# Fitting a minibinder to an arginine-rich site on an AbiEii toxin

How does a small protein cover a greasy patch surrounded by positive charge? This site on a nucleotidyl transferase of the AbiEii/AbiGii toxin family, from Herbiconiux, posed that problem. Its methionine, phenylalanine and isoleucine side chains lay among long, flexible arginines, so a binder had to bury carbon while leaving each charge with water or a partner.

Target sequence: MSLTRDDLAAGLADLVAALAQSPEPVLLRLVGGAAISLVYDADRRSTVDIDGQLLPRAAVLDVATAVGARRGWGKDWINDAAAHFLPAGYGGREQEWVTVHDDGHVVIEVGSATMLLAMKLLAAQRRGMREFRDIAVLAAAAGVHSVDEAEEIFGEFYPGDAFTARTAAIVQDALDSGYQGRTTSFPVLG

Starting minibinder, 64 residues: MRYYEGMTKKEQKEEEILDKLFFMLFELWKDFRKSGGYSEEDIEELIDDAAFLMEVAEKRLKAL

Predicted starting complex, target first:
Amino acid sequence: MSLTRDDLAAGLADLVAALAQSPEPVLLRLVGGAAISLVYDADRRSTVDIDGQLLPRAAVLDVATAVGARRGWGKDWINDAAAHFLPAGYGGREQEWVTVHDDGHVVIEVGSATMLLAMKLLAAQRRGMREFRDIAVLAAAAGVHSVDEAEEIFGEFYPGDAFTARTAAIVQDALDSGYQGRTTSFPVLG
Amino acid sequence: MRYYEGMTKKEQKEEEILDKLFFMLFELWKDFRKSGGYSEEDIEELIDDAAFLMEVAEKRLKAL
């Protein structure tokens, strides 16, 4: 199953409304294709899920399962699988988040263009060929103009060795394409 | 060189083969994209297919 940008916005609106009854404040930190679709590339093809960091985890997932069930979505339509890959800040650059919704009880943040770019570059290092469009969109949004700049940002978030030849090739081609996403305001929820 | 550090000879060979396949598929996809003869939908479907072929190739190679 895949979710369009409209599906993502509708699901988040329902989730925020349902979370209004949660006894604890909620923080939803979005990364990956959903975050890109909602902010950086409005014309992005659908994504399979909303991925990120969900706090408090158990409370959010319980509510999210019920919300998704009413829409006929799988229980993992929102999940925290990507939280494992967030930059640790160890020896380098701290995670960067942009607040896109704050109603006093539920806060939604999305990763900065530079942090989302670094995460996509991590995927490309592991032979993720699908990353081309997202890398182009995020590089443009982050003001990255060269493979060397991209490698510097990657190394700041994920300290390690140089880009593989395939990552460098993907980044160079993305920059050469001139492709930019259509940036939009995060949808108004509620 | 450092990319292969700590790998067996078999693992190094597997990575070399997979990188060759990656570049063949990626260069073909770039040719399709730059030709101007295909829709954006066709171009995105092709990269999805190429990514799937890489996944299958890697799985089959590492099962040997």

All structures and binding effects described here were predicted by computation, not measured.

At the start, the binder's first helix laid F22, F23, F26 and W29 across a target surface that included M129, F132, A169 and I170. Its second helix offered E40, E44 and D48 to the target's R45, R130 and R133. Each round mutated the current lead, the best design up to that point.

## Round 1: Position 3

Mutating Y to F at position 3 left the score essentially level. This binder loop residue lost its hydroxyl, and with it a hydrogen bond to target R127, but still rested on T164. The bond apparently mattered little, and the starting design remained the current lead.

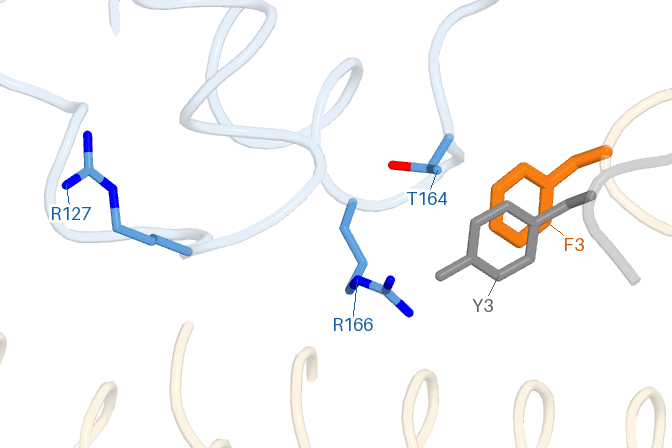
Y to F at position 3 near target R127, T164 and R166, with the old side chain gray, the new one orange and target residues blue. Here and below, any dashes link polar atoms that lie close in one sampled model; only those that persist from model to model count as bonds in the text.

## Round 2: Position 22

With F to Y at position 22, the modelled interaction got much weaker. The phenylalanine had nestled among target R127, M129, R166 and I170, whereas the variant could not be placed reliably. Burying a hydroxyl there probably cost too much.

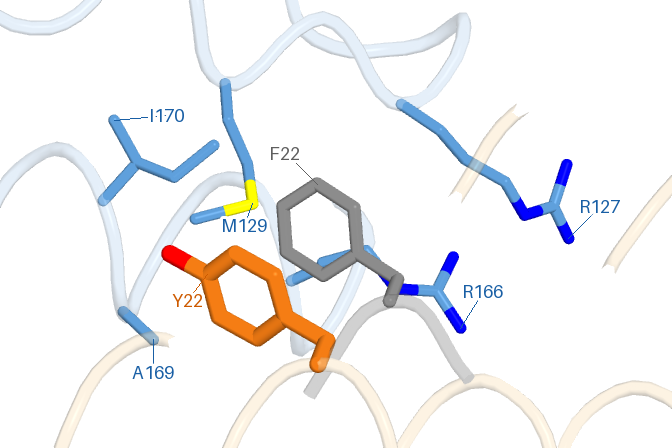
F to Y at position 22 among target R127, M129, R166, A169 and I170.

## Round 3: Positions 19 and 30

D to R at position 19, together with K to P at position 30, came out far behind in the prediction. Binder D19 had formed salt bridges with target R127 and R166, and K30 had leaned on target D173. No trustworthy pose emerged. Charge repulsion, a proline disrupting the first helix, or both could have been responsible.

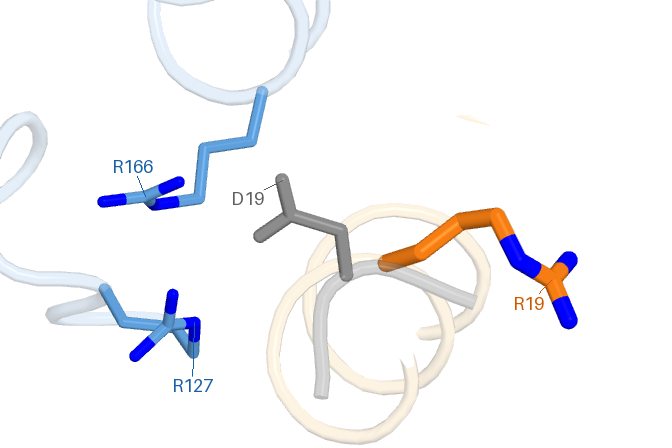
D to R at position 19, overlaid on the earlier pose beside target R127 and R166.

## Round 4: Position 30

Changing K to H at position 30 scored far below the current lead and left the binder's placement uncertain. Histidine is shorter than lysine and mostly uncharged, so it may have been a poor neighbour for the target's acidic D173.

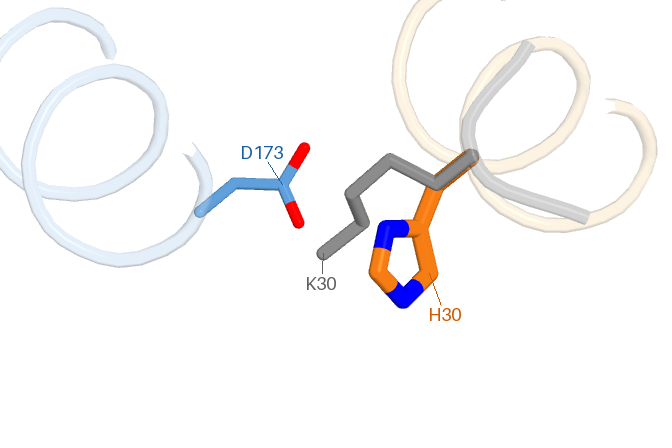
K to H at position 30 beside target D173.

## Round 5: Positions 18 and 51

After L to E at position 18 and A to W at position 51, the modelled interface deteriorated. Residue 18 traded contact with target R127 for a salt bridge and backbone hydrogen bond with R166. Residue 51, on the second helix, moved from target R130 to R127 and G128. The binder shifted and lost salt bridges from E44 to target R133 and from D48 to target R45, perhaps outweighing the gains.

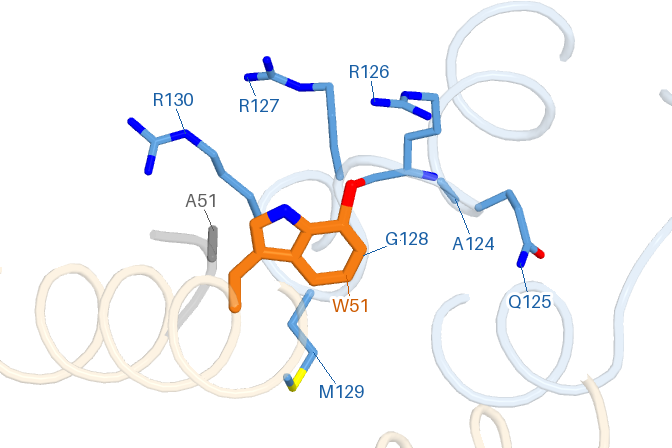
A to W at position 51 against the target stretch from A124 to R130.

## Round 6: Positions 22 and 47

Pairing F to S at position 22 with I to V at position 47 proved far inferior by the score. Both original residues had touched target M129, and the variant found no convincing pose. Losing the aromatic ring was the likelier cause, though the pair did not isolate it.

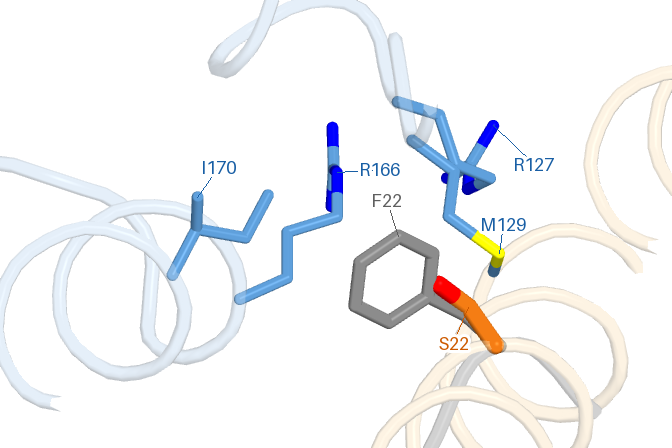
F to S at position 22, overlaid on the earlier pose with target R127, M129, R166 and I170.

## Round 7: Positions 26 and 47

With F to L at position 26 and I to A at position 47, the modelled interaction got much stronger. L26 kept target M129 and A169 but released I170 and D173, while A47 touched R130 as well as M129. The binder shifted, bringing its W29 onto target M129 and its Y3 onto A162.

Smaller side chains may have let both helices settle around the methionine, although neither mutation could be credited alone. The two salt bridges lost in round 5 broke here too, so their loss was hardly a full explanation of that result. This variant became the current lead.

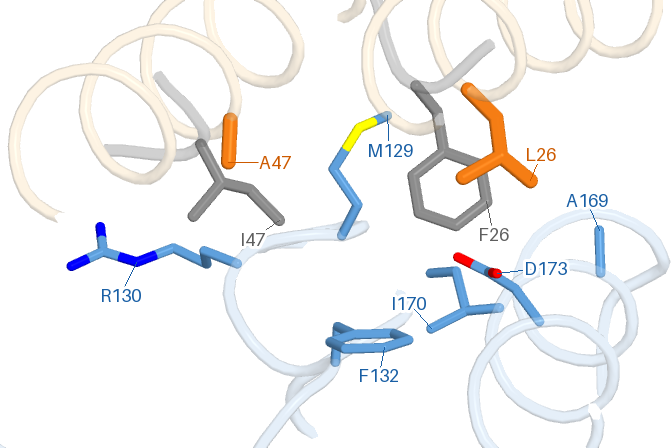
F to L at position 26 and I to A at position 47, with target M129, R130, F132, A169, I170 and D173.

## Round 8: Position 22

The mutation F to Q at position 22 fell far behind the new lead in the prediction. Glutamine still reached target M129 and R166, but not G128 or I170. Extra contacts between neighbouring binder residues and R166 did not compensate, again suggesting that this spot disfavored polar groups.

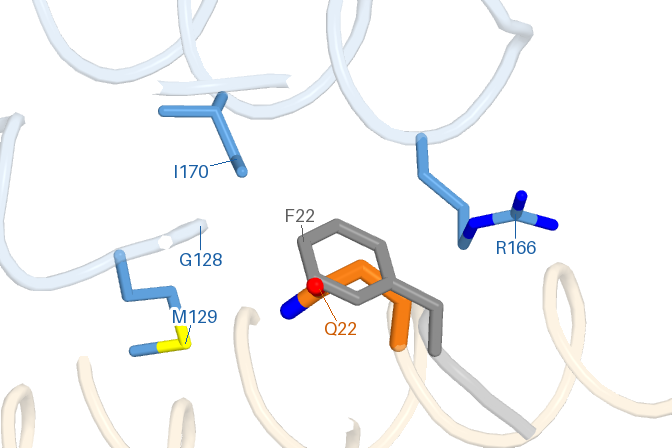
F to Q at position 22 among target G128, M129, R166 and I170.

## Round 9: Position 18

Swapping L to V at position 18 made no real difference to the score. Valine sat against target R166, which leucine had only grazed, and binder D48 gained contact with target R130. The mutation was not kept.

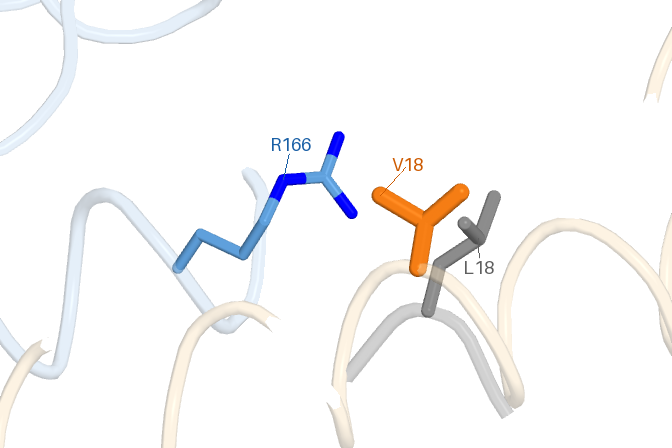
L to V at position 18 beside target R166.

## Round 10: Position 44

On changing E to D at position 44, the modelled interface improved. Glutamate had paired with target R45 alone. Aspartate bridged both R45 and R130 and lay against the latter, as did binder D48. One methylene shorter, it seemingly held the same charge in a better place on the second helix. D44 joined the current lead.

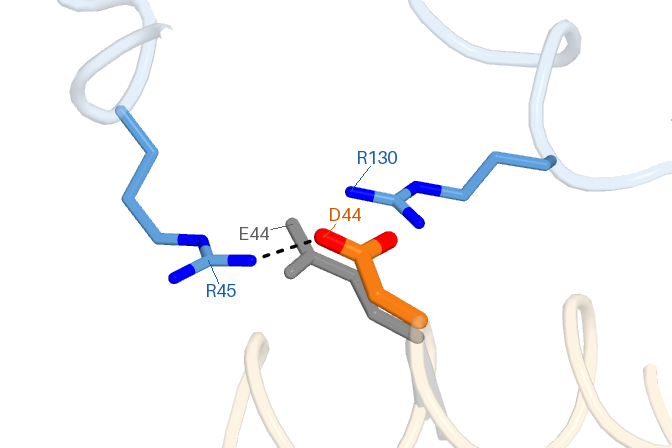
E to D at position 44 with target R45 and R130.

## Round 11: Positions 3 and 55

Y to E at position 3 plus E to K at position 55 roughly tied with the current lead, which stayed in place. Neither original residue had a stable target contact by now. E3 gained a hydrogen bond to the backbone of target A165, while K55 remained unengaged.

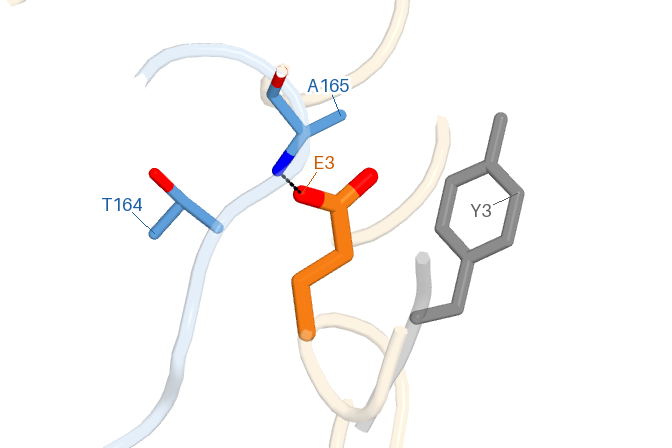
Y to E at position 3 near target T164 and A165.

## Round 12: Positions 23 and 51

A variant carrying F to Y at position 23 and A to S at position 51 scored below the current lead. Binder F23 had covered target A165, R166 and A169, but tyrosine retained only A169. Serine hydrogen-bonded to the backbone of target R127, where alanine had simply rested. Lost packing may have outweighed that bond.

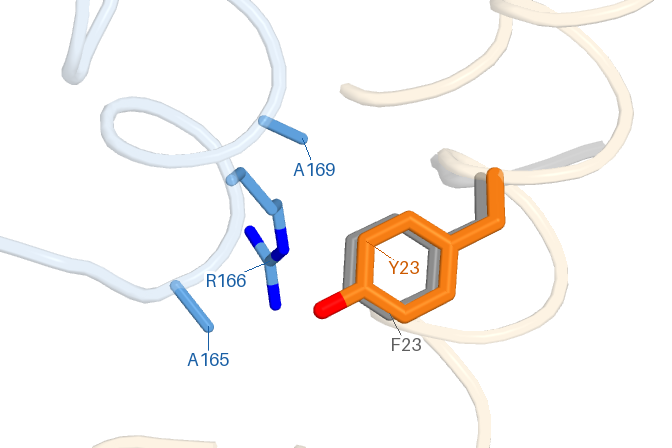
F to Y at position 23 beside target A165, R166 and A169.

## Round 13: Positions 47 and 55

Combining A to M at position 47 with E to R at position 55 made the modelled interaction much weaker. M47 still touched target M129 and R130, but binder D44 lost its hold on R130, and D48 no longer lay against it. With residue 55 still unengaged, crowding by the methionine seemed the likelier cause.

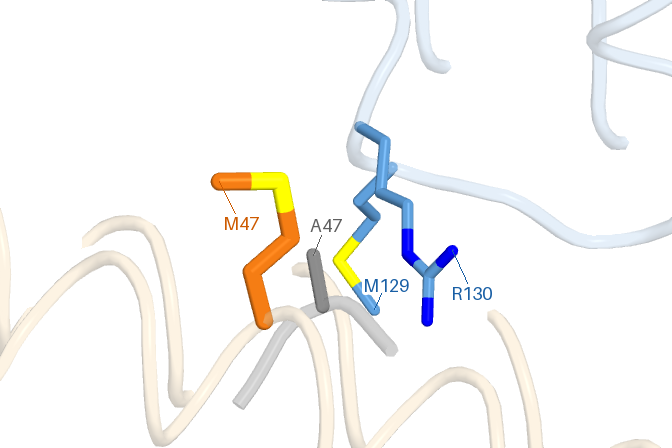
A to M at position 47 against target M129 and R130.

## Round 14: Positions 2 and 4

R to W at position 2 and Y to I at position 4 left the score about where it was. These loop positions made no lasting target contact before or after. Binder F22 lost contact with target G128 at no evident cost, and the current lead stood.

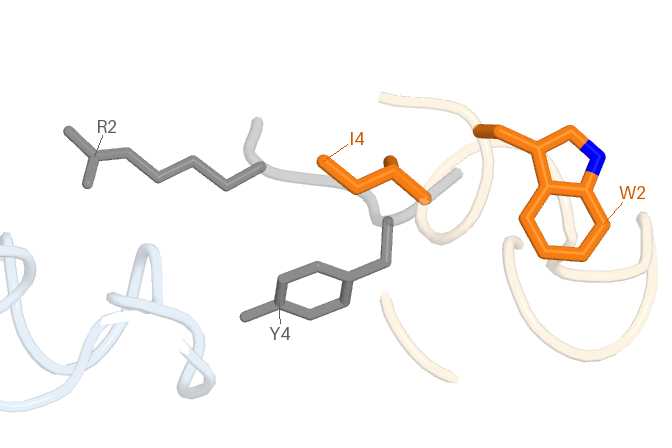
R to W at position 2 and Y to I at position 4, with the old binder overlaid on the new pose and no target residue near enough to draw.

## Round 15: Position 3

On its own, Y to E at position 3 was also neutral in the prediction and was not retained. Tyrosine had no steady partner, and glutamate merely brushed target A162 and F163. This implied that K55 had done little in round 11.

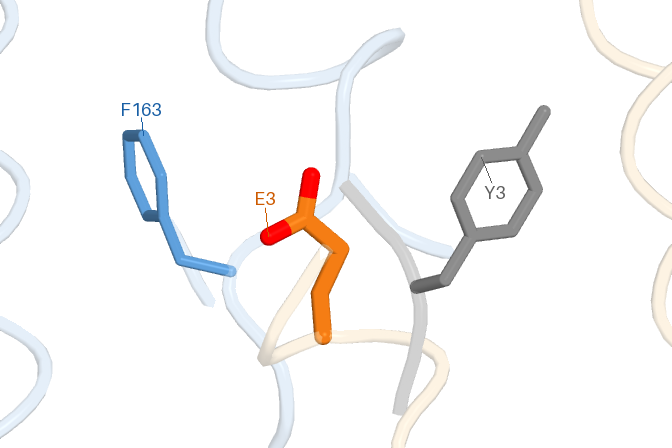
Y to E at position 3 near target F163, with the old binder overlaid on the new pose.

## Round 16: Positions 23 and 29

With F to Y at position 23 and W to Q at position 29, the modelled interface deteriorated sharply. Y23 again held only target A169. Glutamine kept contact with target M129 and hydrogen-bonded to its backbone, but gave up F132. The steeper drop than in round 12 hinted that tryptophan's aromatic contact mattered.

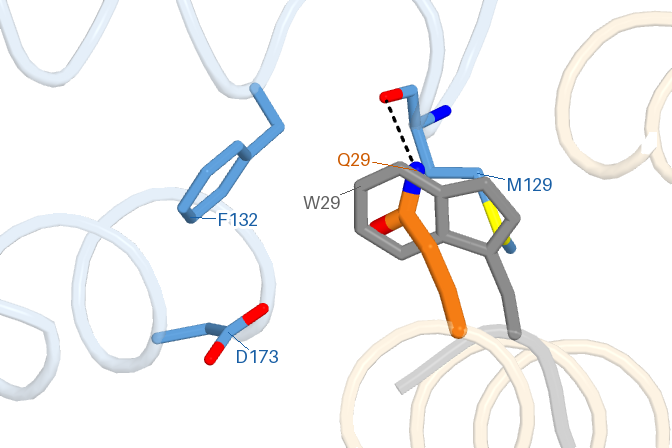
W to Q at position 29 with target M129, F132 and D173.

## Round 17: Position 19

Lengthening D to E at position 19 was inferior by the score. Aspartate had formed a salt bridge with target R166, whereas glutamate only skimmed A165. As at position 44, the reach of the acid appeared to count.

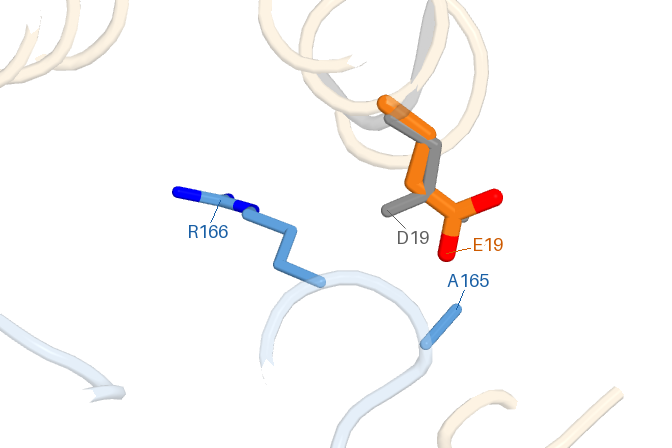
D to E at position 19 near target A165 and R166.

## Round 18: Positions 29 and 47

W to I at position 29 alongside A to F at position 47 scored far below the current lead. Isoleucine lost target M129 and F132, while F47 touched both and left R130. The binder shifted, gaining some contacts through its acids but pulling its L26 off target M129 and its R33 off F132. Bulk on the second helix apparently could not replace bulk on the first.

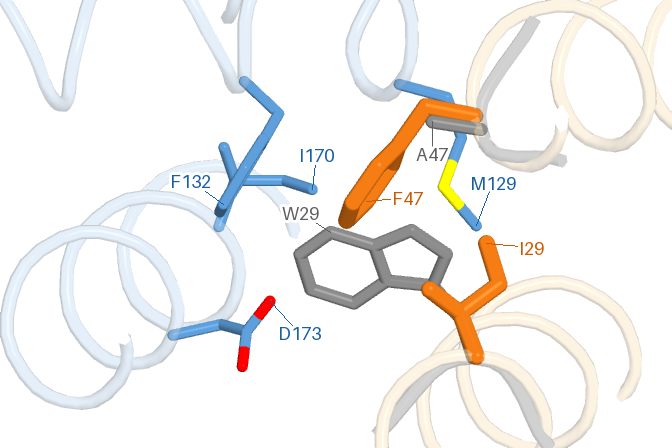
W to I at position 29 and A to F at position 47 near target M129, F132, I170 and D173, with the old binder overlaid on the new pose.

## What the predictions favored

The best design came from round 10 and carried F to L at position 26, E to D at position 44 and I to A at position 47. It scored far above the start, with a confidently predicted interface.

Final sequence: MRYYEGMTKKEQKEEEILDKLFFMLLELWKDFRKSGGYSEEDIDELADDAAFLMEVAEKRLKAL

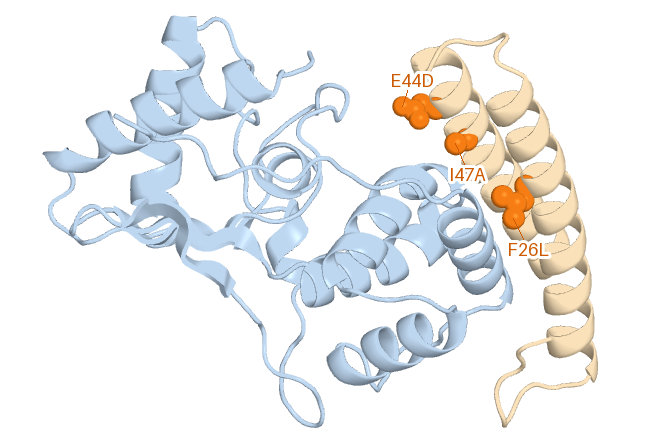
The final complex, with the target pale blue, the binder pale orange and side chains that differ from the start as orange spheres.

The predictions favored a snug nonpolar cover over target M129 and its neighbours. Binder F22 had the clearest support, since every variant with a more polar replacement fell far behind. Paired mutations also pointed to phenylalanine at 23, leucine at 26, tryptophan at 29 and a small alanine at 47.

Around that core, they favored well-placed charges: binder D19 for target R166, D44 for target R45 and R130, and K30 beside target D173. Mutations in the binder's N-terminal loop mattered little. The changes to avoid were polar groups on the first helix's aromatic face, a longer acid at 19 or 44, histidine at 30 and, probably, extra bulk at 47.